# Mutating a minibinder against a bacterial DUF4258 protein

The target was a bacterial DUF4258 domain-containing protein, and the starting design was an 88-residue minibinder.

Target sequence: MTRIIYTVHAKERMAVRGITDQMVHEALEVPDERGIGYGSRTLAYRRFAQGRIKVVYVEEKEQIVVITVMWED

Starting design: PSLSEVEDLLYLADYYKNKAKREGLRLSPSTERLAREILKAAISMGVKDKESLEKFKKAIKEKDAAKSFSYASPLLEELIEMEKRASQ

Backbone model:
């Protein structure tokens, strides 16, 4: 399974926004929607009881790099 | 690109800058594409920091990942300021 790496920024945003590693892993494994953003970024969305999150990431050969996460209104 | 997209690119550039410094990496096809997308945006939006812009162009041609993403950062910061000003 592909390794998930977090930027320092992503970890800071997760802490401030109350988004857990598990929520990010679930959104990446089983998204309810995927998208492509500017600069070859990839988007994964997943609904939780607390709301829907958006995970912004890039895929590398052997890992996924999470750039940021946020609650989507 | 939107403000949030430019901010994401700044964080991504910082990630690749540090990784390239640690691992001695050159630009790969994918990171070169990213760098050239940033360059295109900087030119299109008319950044004023011509010194960083020229250094960025040179670093990309040399496939120097650490320098490319180091010079990308001030350009992205200028783009962020432009986007913030336009939204206010």
């Amino acid at each position: 399974m592909t390794r998930i790496i977090y930027t320092v920024h992503a970890k800071e945003r997760m802490a401030v926004r109350g988004i857990t590693d598990q929520m990010v892993h679930e959104a990446l494994e089983v998204p309810d929607e995927r998208g492509i953003g500017y600069g070859s970024r990839t988007l994964a969305y997943r609904r939780f009881a607390q709301g829907r999150i958006k995970v912004v990431y890039v895929e590398e050969k052997e890992q996924i790099v999470v750039i940021t996460v946020m609650w989507e209104d | 690109p939107s403000l949030s997209e430019v901010e994401d690119l700044l964080y991504l550039a910082d990630y690749y800058k540090n990784k390239a410094k640690r691992e001695g990496l050159r630009l790969s096809p994918s990171t070169e594409r990213l760098a050239r997308e940033i360059l295109k945006a900087a030119i299109s939006m008319g950044v004023k920091d011509k010194e960083s812009l020229e250094k960025f162009k040179k670093a990309i041609k040399e496939k120097d990942a650490a320098k490319s993403f180091s010079y990308a950062s001030p350009l992205l910061e200028e783009l962020i300021e432009m986007e913030k000003r336009a939204s206010q």

All structures and binding outcomes here came from computational prediction, not measurement.

The binder's first helix lay across the target's strands. Its Glu5 and Asp8 formed salt bridges with target Arg41, while Leu12 and Tyr15 covered target Val58, Val65 and Ile67. The second helix met target Tyr38 and Gly39. Each step mutated the baseline, meaning the best design so far.

## Step 1: D8E/E37A

Binder Asp8 paired with target Arg41, and binder Glu37 hydrogen-bonded around target Tyr38 and Gly39. Bottom line on D8E/E37A: greatly improved predicted binding, making this the baseline.

Glu8 kept its salt bridge, added another to target Lys54, and packed on target Val56 and Met70. Ala37 retained the backbone hydrogen bond to target Tyr38 and packed against it. Glutamate's extra reach plausibly helped, though neither mutation was tested alone.

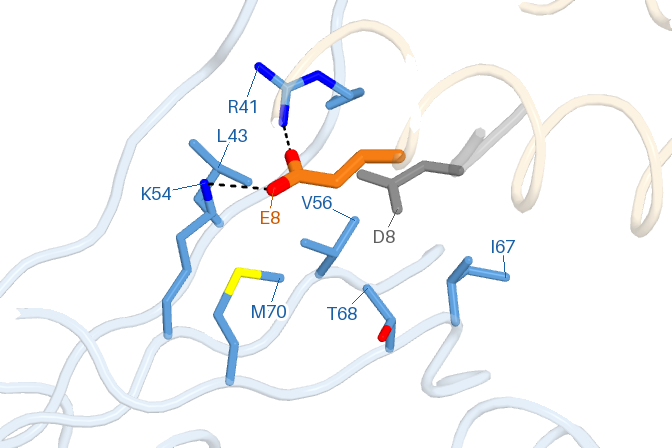
D8E near target Arg41, Lys54, Val56 and Met70, with the old side chain gray, the new one orange and target residues blue. Here and below, any dashes link polar atoms that lie close in one sampled model; some don't hold up in repeat predictions, and the text doesn't count them.

## Step 2: P1M/A37E

Binder Pro1 and Ala37 both rested on target Tyr38. Once P1M/A37E was introduced, the design became a far weaker binder in the prediction.

No reliable pose emerged to explain why. Glu37 had been accommodated in the starting design, so its return may not have been the whole cause.

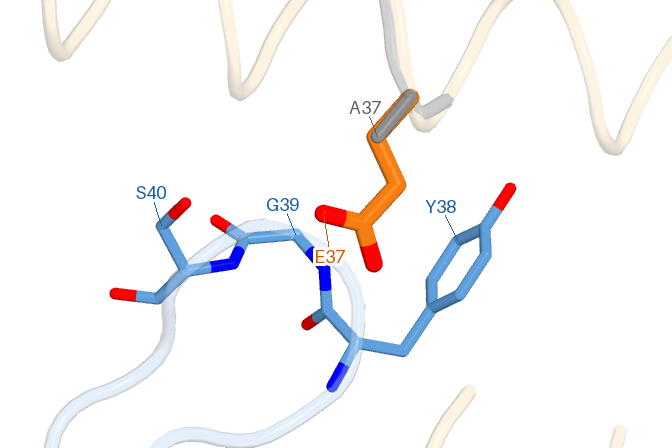
A37E laid onto the earlier design's pose, beside target Tyr38, Gly39 and Ser40.

## Step 3: E5Y/Y11F

Binder Glu5 paired with target Arg41, and binder Tyr11 leaned on target His9. Once E5Y/Y11F was made, the modelled interaction was severely undermined.

Phe11 reached target His9, Arg13 and Thr68, but Tyr5 only grazed target Tyr38. Losing the Glu5 salt bridge probably outweighed the new packing.

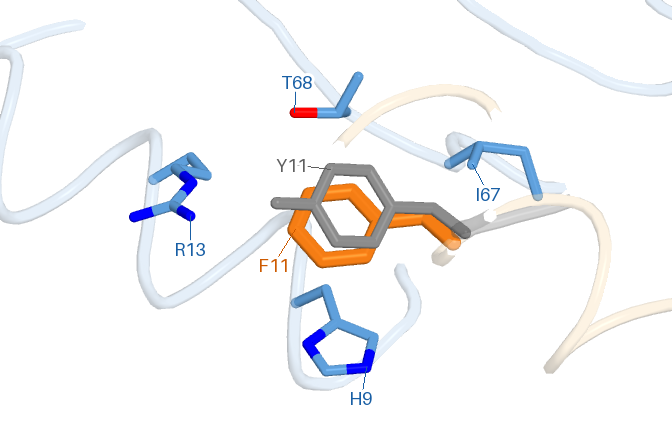
Y11F among target His9, Arg13, Ile67 and Thr68.

## Step 4: E5Y/Y11L

The same binder residues changed, Glu5 beside target Arg41 and Tyr11 beside target His9. Bottom line on E5Y/Y11L: much poorer predicted binding.

Tyr5 now packed on target Tyr38, and Leu11 on target His9, Ile67 and Thr68. However, binder Glu8 and Leu9 stopped packing on target Arg41, again suggesting that disturbing this arginine was costly.

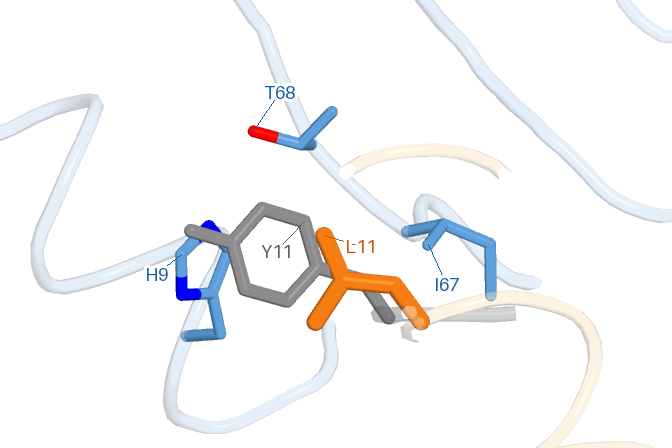
Y11L beside target His9, Ile67 and Thr68.

## Step 5: L12Y/Y16S

Binder Leu12 sat on target Ile67, and binder Tyr16 on target Val58. With L12Y/Y16S introduced, the design was expected to bind far more weakly.

Its placement was uncertain. Tyrosine may have crowded the hydrophobic patch, or serine may have left it exposed.

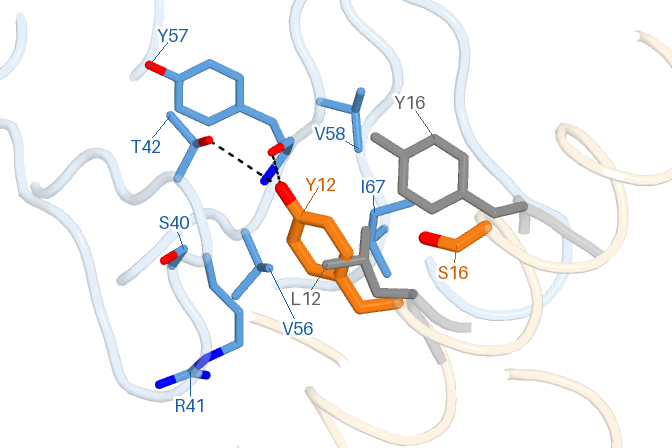
L12Y/Y16S near target Arg41, Val56, Val58 and Ile67.

## Step 6: L9F/L12Q

Binder Leu9 touched target Tyr38 and Arg41, while binder Leu12 covered target Ile67. Once L9F/L12Q was made, the computed interaction was badly weakened.

The complex could not be modelled with confidence. Polar glutamine may have suited the hydrophobic surface poorly, and phenylalanine may have been too bulky.

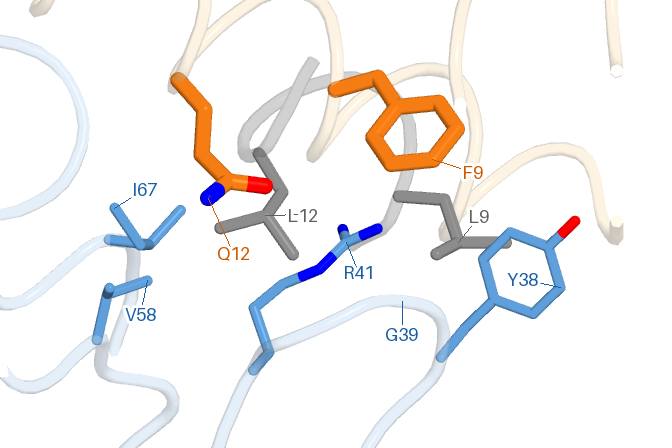
L9F/L12Q near target Tyr38, Arg41, Val58 and Ile67.

## Step 7: Y11F/K19I

Binder Tyr11 contacted target His9, and binder Lys19 formed a salt bridge with target Glu60. Bottom line on Y11F/K19I: a steep fall in predicted binding.

No dependable pose was found. Isoleucine cannot pair with a carboxylate, a plausible cost, although Phe11 may also have contributed.

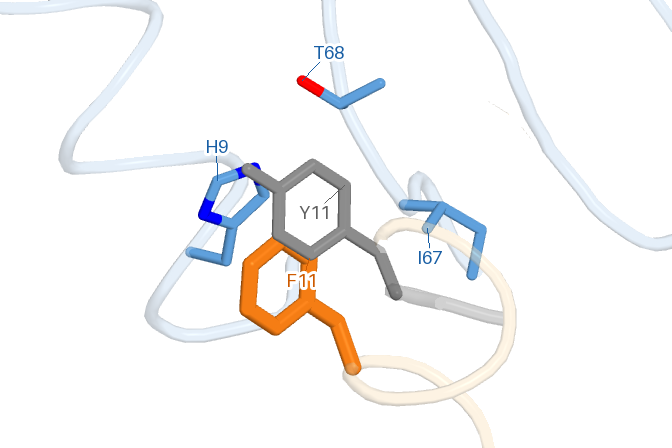
Y11F beside target His9, Ile67 and Thr68.

## Step 8: E5L/K19R

Binder Glu5 and Lys19 made salt bridges with target Arg41 and Glu60, respectively. Once E5L/K19R was introduced, the design became a weaker predicted binder.

Arg19 preserved its bridge, whereas Leu5 offered only packing on target Tyr38 and Arg41. The missing negative charge was the likelier cause.

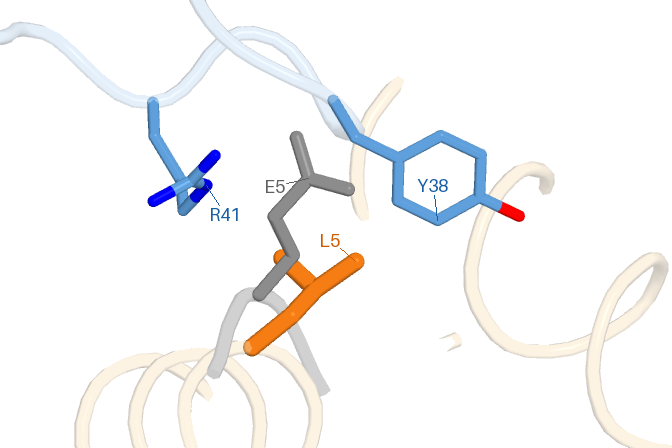
E5L beside target Tyr38 and Arg41.

## Step 9: Y11A/A41M

The baseline still carried only D8E/E37A, with binder Tyr11 on target His9 and binder Ala41 on target Tyr38. Once Y11A/A41M was made, the modelled interaction was greatly strengthened, and this became the baseline.

Ala11 only brushed target His9 and Ile67, while Met41 packed on target Tyr38. The contacts did not explain the gain. Methionine may have covered the ring better, or alanine may have relieved crowding.

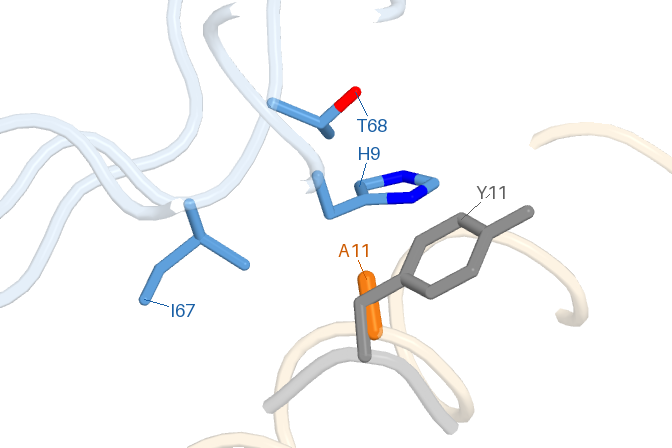
Y11A near target His9, Ile67 and Thr68.

## Step 10: E8D/M41A

Binder Glu8 spanned target Arg41, Lys54, Val56 and Met70, and binder Met41 lay on target Tyr38. Bottom line on E8D/M41A: much poorer computed binding.

Asp8 kept both salt bridges but lost target Met70, and Ala41 still touched target Tyr38. Both side chains were shorter, suggesting that packing mattered alongside charge.

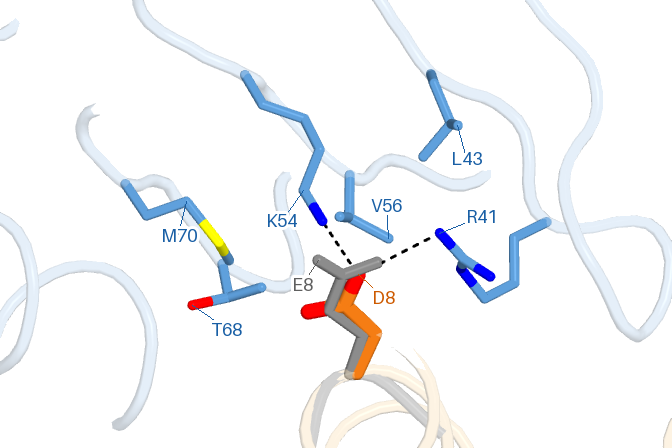
E8D among target Arg41, Lys54, Val56 and Met70.

## Step 11: A11I/Y15P

Binder Ala11 skimmed target His9 and Ile67. Binder Tyr15 covered target Val58, Val65 and Ile67 and hydrogen-bonded to target Glu60. With A11I/Y15P introduced, the design was predicted to be a far weaker binder.

The pose was unreliable. Proline probably disrupted the helix besides removing the ring, obscuring any effect of Ile11.

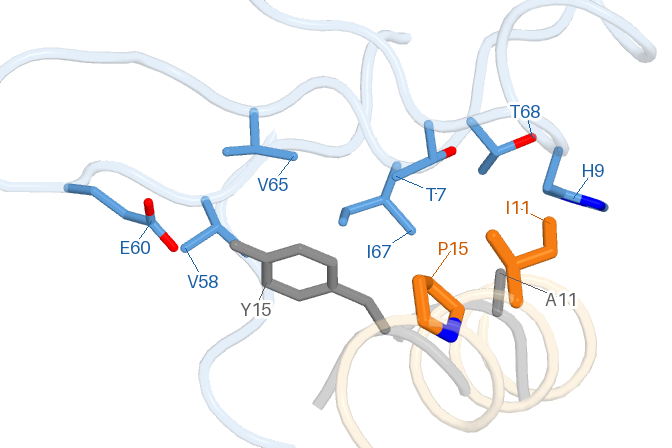
A11I/Y15P laid onto the earlier design's pose, near target His9, Val58, Glu60, Val65 and Ile67.

## Step 12: S4A/E5R

Binder Ser4 lightly touched target Lys54 and Met70, while binder Glu5 paired with target Arg41. Once S4A/E5R was made, the predicted interaction was sharply undermined.

Ala4 made no lasting contact, and Arg5 hydrogen-bonded to target Tyr38. Binder Glu8 also lost its bridge to target Arg41, possibly because the added positive charge repelled that arginine.

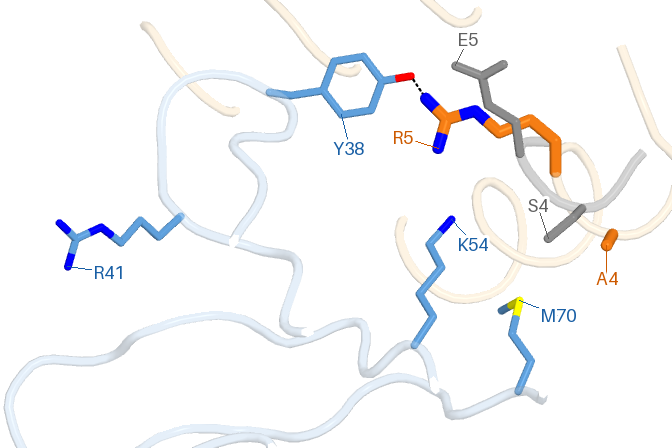
S4A/E5R near target Tyr38, Arg41, Lys54 and Met70.

## Step 13: S4T/M41L

Binder Ser4 lay at the edge of target Lys54 and Met70, and binder Met41 on target Tyr38. Bottom line on S4T/M41L: poorer predicted binding.

Thr4 packed on target Met70, and Leu41 stayed on target Tyr38, so the contacts left the decline unexplained. Branched leucine may have fitted the ring less well than flexible methionine.

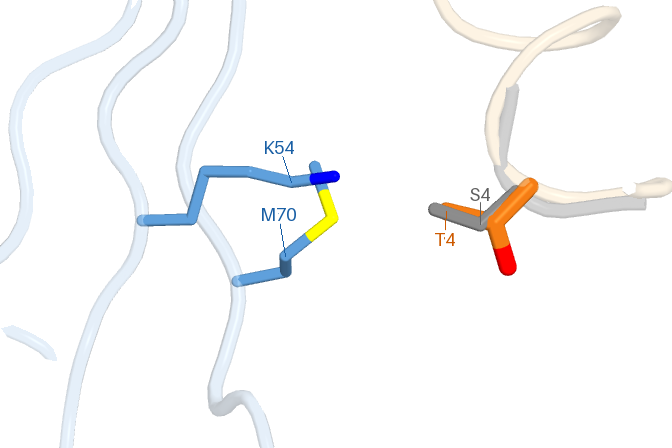
S4T beside target Lys54 and Met70.

## Step 14: L9V/R33S

Binder Leu9 packed on target Tyr38 and Arg41, and binder Arg33 grazed target Ser40. Once L9V/R33S was introduced, the design became a much weaker binder in the model.

Ser33 remained marginal, Val9 scarcely reached leucine's partners, and binder Ala37 stopped packing on target Tyr38. Valine was probably too short.

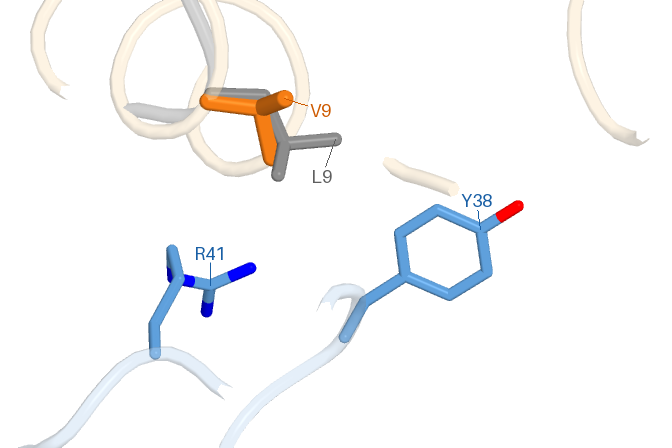
L9V beside target Tyr38 and Arg41.

## Step 15: L12I/L34V

Binder Leu12 rested on target Ile67, and binder Leu34 on target Gly39. Once L12I/L34V was made, the computed interaction was weakened.

Ile12 added contacts with target Arg41 and Val56, but Val34 nearly lost target Gly39. That gap may have been costly, as may the lower helix propensity of both beta-branched replacements.

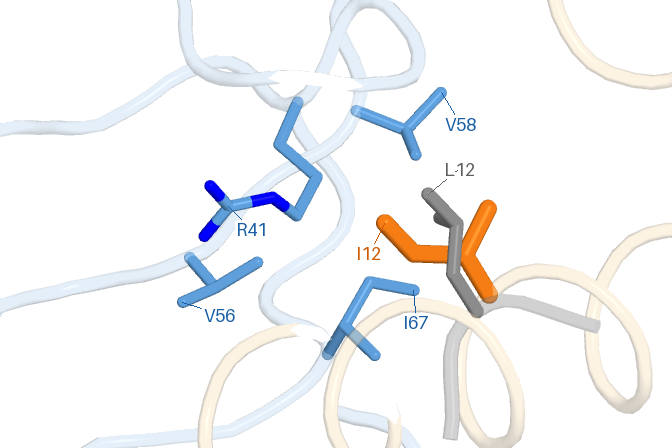
L12I among target Arg41, Val56, Val58 and Ile67.

## Step 16: A11I/K19H

Binder Ala11 sat lightly against target His9 and Ile67, and binder Lys19 paired with target Glu60. Bottom line on A11I/K19H: far poorer predicted binding.

There was no trustworthy pose. Histidine, shorter and mostly neutral, probably could not sustain the salt bridge, and isoleucine may have fitted poorly.

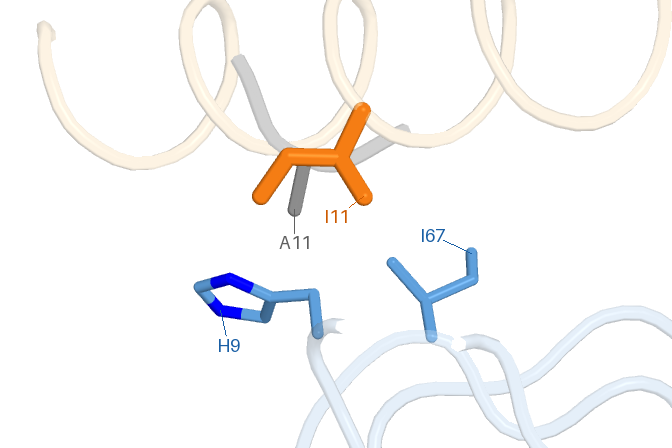
A11I beside target His9 and Ile67.

## The resulting design

The best design came from step 9 and carried D8E/Y11A/E37A/A41M. It had a confidently modelled interface and was predicted to bind far better than the starting design.

Final sequence: PSLSEVEELLALADYYKNKAKREGLRLSPSTERLARAILKMAISMGVKDKESLEKFKKAIKEKDAAKSFSYASPLLEELIEMEKRASQ

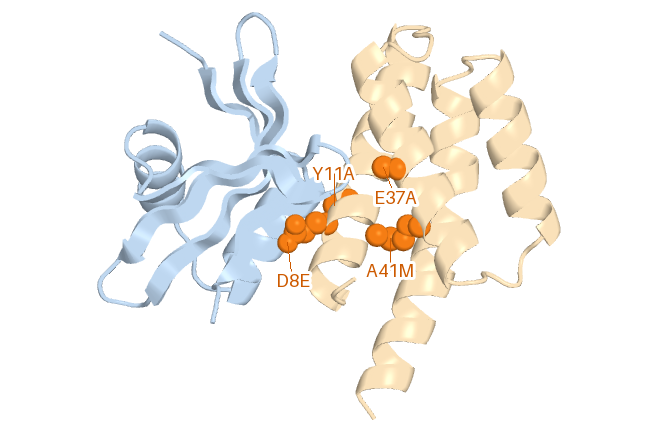
The final complex, with the target pale blue, the binder pale orange and side chains that differ from the start as orange spheres.

## What this target wants

Because mutations came in pairs, preferences at single positions remain inferences. The predictions favored acidic binder residues facing the target's basic patch: Glu5 for target Arg41, and Glu8 reaching target Arg41, Lys54 and Met70. Farther along the helix, they favored a positive residue, Lys19, opposite target Glu60.

Between these charges, binder Leu12, Tyr15 and Tyr16 supplied hydrophobic cover for target Val58, Val65 and Ile67, with a small alanine alongside at binder position 11. Around target Tyr38 and Gly39, the predictions favored nonpolar packing from binder Leu9, Leu34, Ala37 and Met41.

They disfavored designs that removed or reversed the charge at binder position 5, neutralized position 19, shortened positions 8, 9, 34 or 41, put polar side chains on the hydrophobic patch, or placed proline within the first helix.